Side-chain replacements in a nanobody directed at the thioesterase THEM4

The target is acyl-coenzyme A thioesterase THEM4 from a Hydrogenedentes bacterium, possibly a single domain of it: MRVAYFLRESDAVVCARAWFGWAAEGPPGHAHGGSILTVLDEVMGMATWCAGYLAIAASVTAHFRKKIPLGTDTTVEARVCRTERRKIYTQAALCDLRGKSLFAEAEGLYVMQDIERFGGDKTLRKVLQEQQKK

The starting binder is a nanobody (VHH): QVQLVESGGGLVQAGGSLRLSCAASGRDVIFPIMGWFRQAPGKEREFVAVVFYGGGNTDYAHSVKGRFTISRDNAKNTVYLQMNSLKPEDTAVYYCAVLAFGPFGRLSLYWGQGTQVTVSS

Folding the sequences together gives this model.
Amino acid sequence: MRVAYFLRESDAVVCARAWFGWAAEGPPGHAHGGSILTVLDEVMGMATWCAGYLAIAASVTAHFRKKIPLGTDTTVEARVCRTERRKIYTQAALCDLRGKSLFAEAEGLYVMQDIERFGGDKTLRKVLQEQQKK
Amino acid sequence: QVQLVESGGGLVQAGGSLRLSCAASGRDVIFPIMGWFRQAPGKEREFVAVVFYGGGNTDYAHSVKGRFTISRDNAKNTVYLQMNSLKPEDTAVYYCAVLAFGPFGRLSLYWGQGTQVTVSS
């Protein structure tokens, strides 16, 4: 499975191009549901970080609409839909390159981390500082 | 692979201003988080400022709040540090730091080469 990420500036949607090769096989000749879920979760999680929320997944619900033949190029789009205090709600859709076939979609609930709980009033600072010490 | 190009350092008198820039590039990656660190001679590298992709979410070291402003231009993948009211204590090598998000959900940290800022009294 190969994935490339980019951000669409017009509406701040996190986008990915994903290609499901032989190693991503589940059903004969088709992409494994676990591989599809992985891409959906990655793009939704990234959408929260790009929006400025240090959040971790509380739940991810995937809907598999159509089987994905191996070797298919796909596009994945994800966005933050709304927030409620510490709850960050996301959506994602995985389609063919032309956007005509919907293969899968997902909803995610991510919970913003308490800065003091991570001792990381400065969680991001800690990540950056820990990498520096190496 | 990610490349970082820093610019904007130099010598300035106390009370003066400088603007640092760091342009990030890389294949198949995006940069959700960009920031600045600094290191004075004989001291540990310390956090200065960070900005998230949306541009409105920022954080600063206490010692620079109100004087420094971080911003980013997402079209250019460039982060800026506007440094005003500079003090001799701000003398350091300033490092751009970026978190790059690539395939399989990996965040990887990359550092610039550093740019010298010297504030004379």
């Amino acid at each position: 499975m190969r994935v490339a990420y980019f951000l669409r500036e017009s509406d701040a949607v996190v986008c990915a191009r994903a290609w499901f090769g032989w190693a991503a096989e589940g059903p004969p000749g088709h992409a494994h549901g676990g591989s599809i879920l992985t891409v959906l979760d990655e793009v939704m999680g990234m959408a929260t970080w790009c929006a400025g929320y240090l959040a971790i997944a509380a739940s991810v619900t995937a809907h598999f609409r159509k089987k994905i033949p191996l070797g298919t190029d796909t596009t994945v789009e994800a966005r933050v839909c709304r927030t409620e205090r510490r709850k960050i709600y996301t959506q994602a859709a995985l389609c063919d390159l032309r956007g005509k076939s919907l293969f899968a979609e997902a909803e995610g609930l991510y919970v913003m981390q308490d800065i003091e709980r991570f001792g990381g009033d400065k969680t991001l600072r800690k990540v950056l500082q820990e990498q520096q010490k190496k | 692979q990610v490349q970082l190009v820093e610019s904007g350092g130099g010598l300035v008198q106390a009370g003066g201003s400088l603007r640092l820039s760091c342009a990030a590039s890389g294949r198949d990656v995006i940069f959700p988080i960009m920031g600045w660190f600094r290191q004075a001679p004989g001291k540990e590298r310390e956090f200065v400022a960070v900005v998230f992709y949306g541009g409105g979410n920022t954080d600063y070291a206490h010692s620079v709040k109100g004087r420094f402003t971080i911003s980013r231009d997402n079209a250019k993948n460039t982060v800026y540090l506007q440094m005003n009211s500079l003090k001799p204590e701000d003398t350091a090598v300033y490092y751009c730091a970026v978190l790059a998000f690539g395939p399989f959900g990996r965040l990887s940290l990359y550092w610039g080469q550093g740019t010298q800022v010297t504030v004379s009294s």

The site spans the target's strand from Val3 to Arg8, a helix and loop from Glu42 to Leu54, and a loop and helix from Phe118 to Gln132. Both chains are numbered sequentially, not by an antibody scheme. All structures are computer-generated, and every effect on binding is predicted from them rather than measured. Each variant is compared with its parent, the best design so far, beginning with a starting nanobody that the model cannot place reliably on the target.

Variant 1 changes Tyr53 to Ile in CDR2, and predicted binding is flat. Ile53 rests against target Cys50, but the parent's uncertain placement leaves no contacts to compare. The replacement is not kept.

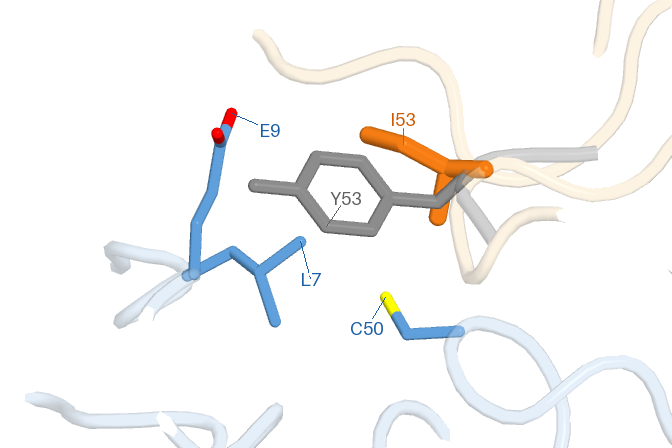
Tyr53 to Ile near target Leu7, Glu9 and Cys50, with the old side chain gray, the new one orange and target residues blue. In every panel, a dashed line is a polar contact in that particular model; the text follows the consensus of the predictions, so the two can differ.

Variant 2 changes Phe104 to Gly in CDR3, which the model says strengthens the interface. Gly104 makes no consistent contact, so the contacts do not explain the gain. Removing the ring may relieve crowding or allow the loop a backbone shape that other residues resist. This variant becomes the parent.

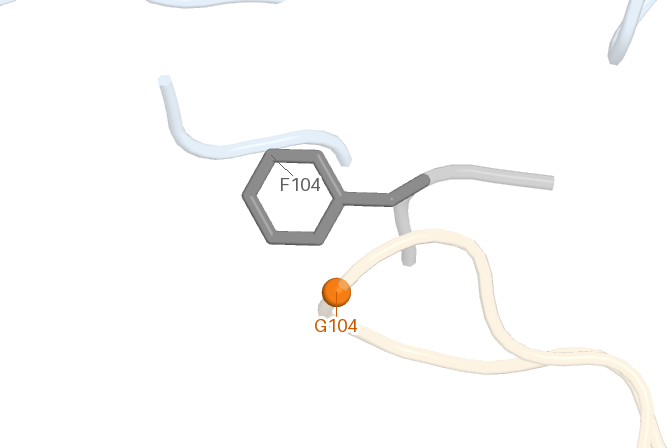
Phe104 to Gly, with the old binder overlaid on the new pose and no target residue near enough to draw.

Variant 3, with Ile33 to Pro in CDR1 and Phe101 to Asn in CDR3, is expected to bind about as strongly as the parent. Ile33 touches target Trp49 and Phe118, whereas proline retains only Trp49. Phe101 lies against target Tyr5 and Met46, while the smaller, polar asparagine just grazes Trp49. The nanobody docks differently, which may offset the lost packing. Neither replacement is kept.

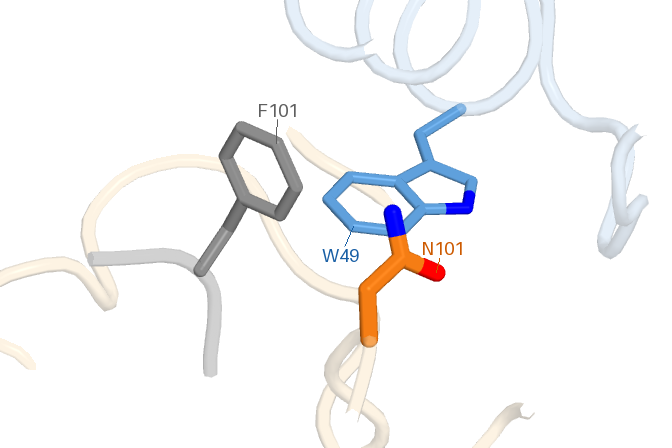
Phe101 to Asn beside target Trp49, with the old binder overlaid on the new pose.

For variant 4, Phe52 to Leu in CDR2 with Leu99 to Ile in CDR3, the prediction is no real change in binding. The pose shifts, and position 52 trades target Gly52 for Leu54, while position 99 stays on target Leu124. Both replacements preserve hydrophobic character, a plausible reason for the tolerance. The parent stands.

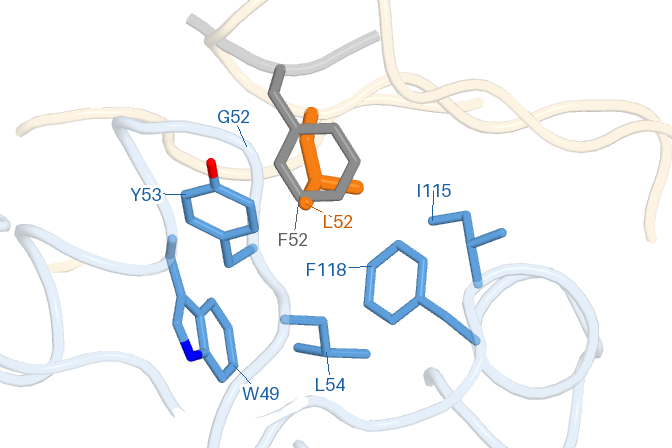
Phe52 to Leu among target Trp49, Gly52, Leu54 and Phe118.

Variant 5 combines Asp28 to Asn in CDR1 with Gly54 to Asn and Asn57 to Lys in CDR2, and the modelled interface strengthens. Asn28 touches target Ala4, where aspartate had no stable partner. Gly54 only brushes target Cys50, but Asn54 fits against Ala12, Cys50 and Ala51 and forms a backbone-to-backbone hydrogen bond with Cys50. Position 57 stays against target Gly52, and its hydrogen bond moves from the backbone of Ala51 to that of Gly52. Closer engagement of this helix end may contribute, although no replacement is tested alone. All three are carried forward.

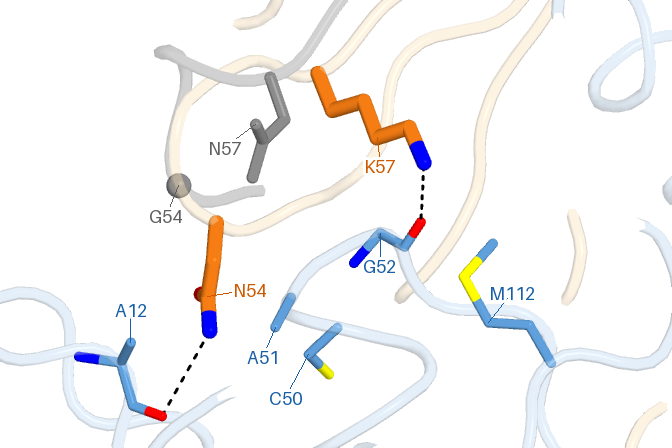
Gly54 to Asn and Asn57 to Lys near target Ala12, Cys50, Ala51 and Gly52.

Variant 6, with Phe101 to Met and Leu107 to Arg in CDR3, is predicted to bind more strongly than the parent. Met101 keeps target Met46 and exchanges Tyr5 for Trp49. Arg107, like leucine, lies against Trp49. A flexible thioether and a long cationic side chain are both good partners for an indole ring, so either could help. Binder Tyr53, Leu99 and Pro103 gain contacts with target Ala12, Trp49 and Tyr5, respectively, while binder Pro32 loses Met46. This variant becomes the parent.

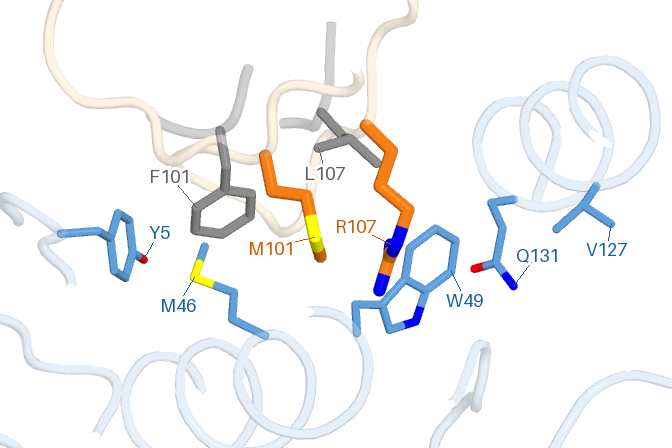
Phe101 to Met and Leu107 to Arg near target Tyr5, Met46, Trp49 and Gln131.

For variant 7, Asn28 to Thr and Ile30 to Leu in CDR1 with Asp59 to Glu in CDR2, predicted binding is down. In the parent, Asn28 hydrogen-bonds to the backbone of target Val3 and Tyr5, and the shorter threonine loses both bonds. Leu30 keeps target Tyr5, Phe6 and Met46 but swaps Leu7 for Cys50, and Glu59 picks up target Ile115. The pose shifts, taking binder Met101 off Trp49. A looser hold on the target strand is a plausible cause, and the variant is dropped.

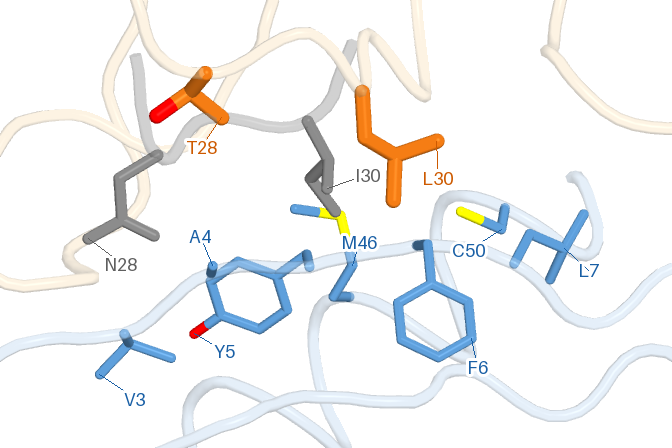
Ile30 to Leu and Asn28 to Thr beside target Val3 to Leu7, Met46 and Cys50.

Variant 8 changes Ile33 to Val, Gly56 to Asp, Leu99 to Ile and Ser108 to Asp, and the model indicates a stronger interface. Ile99 keeps target Trp49 and adds Leu128, bridging hydrophobic residues on two helices. Val33 eases off Trp49, only skimming it and target Leu54. Asp108 lightly touches target Gln131, unlike serine, and neither residue at position 56 has a steady partner. The bridge may help, but Ile99 also appears in the neutral variant 4 and cannot be credited alone. All four enter the parent.

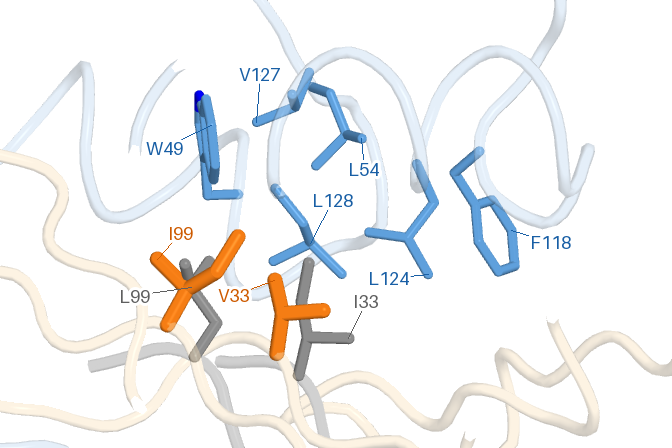
Leu99 to Ile and Ile33 to Val near target Trp49, Leu54, Leu124 and Leu128.

Variant 9, with Gly55 to Pro, Thr58 to Ile, Arg107 to Leu and Asp108 to Ser, is expected to bind far less strongly than the parent. Leu107 retains target Trp49, but positions 107 and 108 both lose Gln131, and position 58 loses a faint contact with target Phe118. Position 55 has no steady contact in either form, though proline could distort the CDR2 turn. Binder Gly105 also loses its backbone hydrogen bond to target Glu42, and framework Phe47 leaves target Asp121. The variant is discarded.

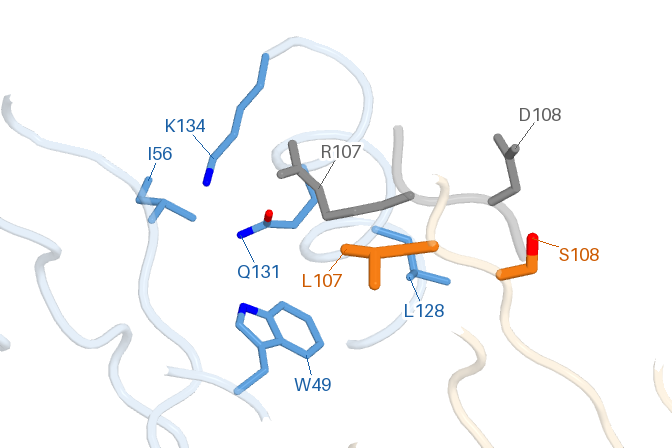
Arg107 to Leu and Asp108 to Ser near target Trp49, Leu128 and Gln131.

For variant 10, Thr58 to Ile alone, computed binding is flat. The faint contact with target Phe118 again disappears, and binder Arg107 leaves Gln131, while binder Leu109 gains Gln131 and Phe47 gains target Arg125. The large drop in variant 9 therefore probably involves its other replacements. The parent keeps Thr58.

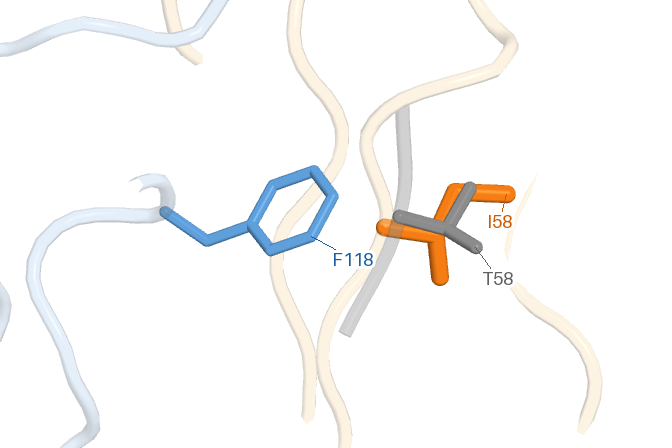
Thr58 to Ile beside target Phe118.

Variant 11 changes Lys57 to Tyr, Gly102 to Tyr and Leu109 to Phe, which the model says greatly weakens the interface. Lys57 lies on target Phe118, whereas tyrosine only grazes target Gly52. Tyr102 touches target Tyr5 and Met46 as lightly as glycine does, and Phe109 keeps target Leu128 but trades Gln132 for Val127. Binder Asn28 loses its bond to Tyr5 and Ile30 loses target Phe6, suggesting that the added bulk unsettles CDR1. None of the three is kept.

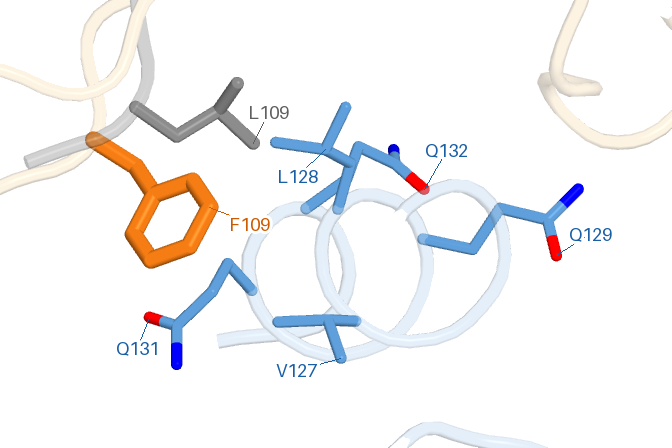
Leu109 to Phe beside target Val127, Leu128, Gln131 and Gln132.

Variant 12, with Lys57 to Arg, Gly102 to Ser and Arg106 to Gln, is predicted to bind less strongly than the parent. Arg57 keeps target Phe118, adds target Gly52 and Tyr53, and hydrogen-bonds to that tyrosine. Ser102 brushes Tyr5 but no longer Met46, and position 106 has no stable partner before or after. These contacts do not account for the decline, which may reflect altered CDR3 shape or charge. The parent is retained.

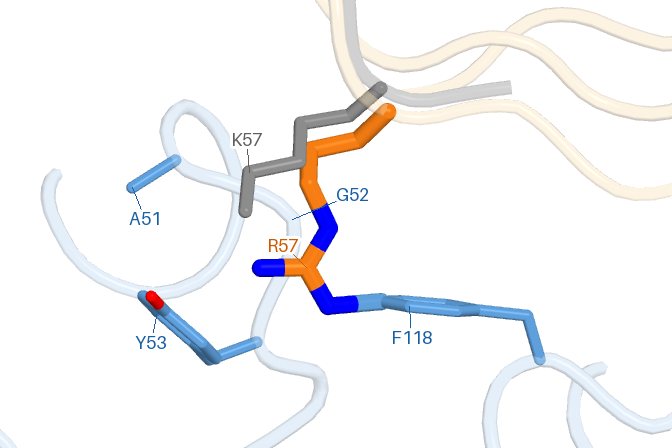
Lys57 to Arg near target Gly52, Tyr53 and Phe118.

For variant 13, Phe52 to Asp with Gly102 to Thr, predicted binding is sharply down. Binder Phe52 covers target Gly52, Leu54 and Phe118, while aspartate abandons all three and touches Leu124. A carboxylate is costly to bury on such a nonpolar surface. Thr102 only skims Tyr5, and the shifted pose takes binder Ile30 off target Leu7 and Pro32 off Cys50. All three replacements of Gly102 accompany losses, which hints at a need for glycine, though none is isolated. The variant is dropped.

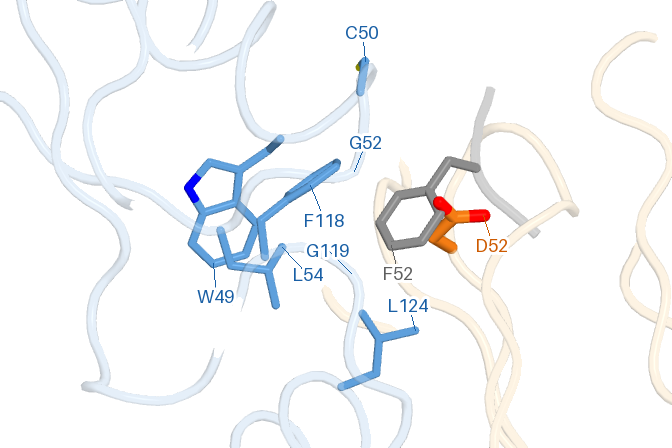
Phe52 to Asp among target Gly52, Leu54, Phe118 and Leu124.

Variant 14 changes only Met101 to Ile, and the modelled interface is much weaker. Isoleucine keeps target Met46 but loses Trp49. The pose shifts, separating binder Asn28 from Tyr5, Ile30 from Phe6 and Phe47 from Asp121. Because phenylalanine and asparagine were accommodated in earlier backgrounds, the difficulty may be isoleucine's branch next to the backbone, which those residues and methionine lack. Met101 stays.

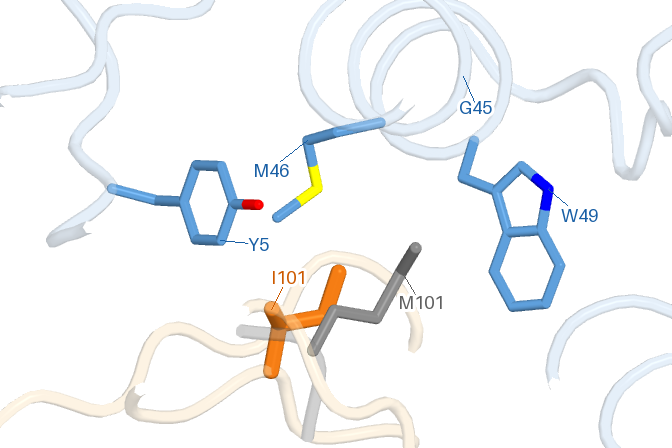
Met101 to Ile near target Tyr5, Gly45, Met46 and Trp49.

Variant 15, with Val29 to Leu and Thr58 to Ile, is expected to bind about as strongly as the parent. Neither residue at position 29 holds a target contact, and position 58 again gives up its light touch on Phe118. Binder Phe47 loses target Asp121 without evident cost. Neither replacement is kept.

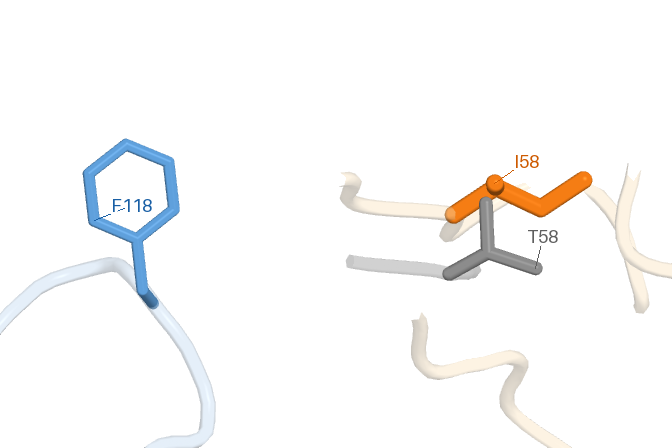
Thr58 to Ile next to target Phe118.

The best design overall is variant 8, which also carries the replacements of variants 2, 5 and 6. It is predicted to bind far better than the starting nanobody, with moderate confidence in the modelled interface. Its sequence is: QVQLVESGGGLVQAGGSLRLSCAASGRNVIFPVMGWFRQAPGKEREFVAVVFYNGDKTDYAHSVKGRFTISRDNAKNTVYLQMNSLKPEDTAVYYCAVIAMGPGGRRDLYWGQGTQVTVSS

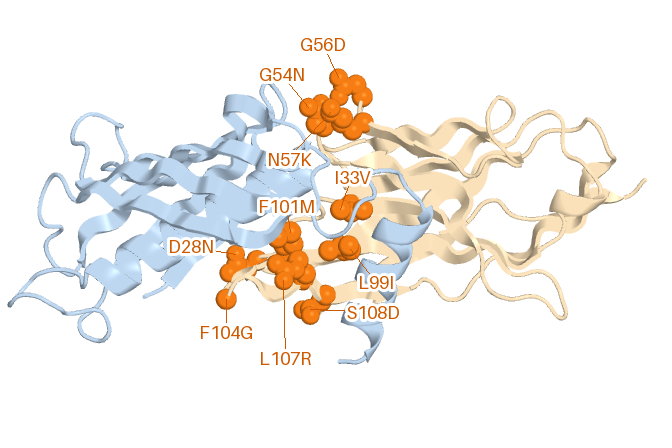
The final complex, with the target pale blue, the binder pale orange and side chains that differ from the start as orange spheres.

The predictions favor a binder that surrounds target Trp49 with nonpolar or long side chains, here Pro32, Ile99, Met101 and Arg107, with methionine clearly preferred to isoleucine at 101. Along the target strand, they favor the amide of binder Asn28 for backbone hydrogen bonds and hydrophobic Ile30 against Tyr5, Phe6, Leu7 and Met46. In CDR2, Phe52 and Lys57 cover target Phe118, while Asn54 pairs with the backbone of target Cys50. Binder Phe37, Phe47, Val50 and Leu109 supply hydrophobic cover for target Leu124 and Leu128.

The predictions also favor a glycine-rich CDR3 tip, where Gly104 and Gly105 offer their backbones to target Glu42, whereas binder positions 29 and 58 appear tolerant. Besides isoleucine at 101, the changes to avoid are restoring the ring at 104 and, on the weaker evidence of combined replacements, a charge at 52, proline at 55, threonine at 28 and any side chain at 102.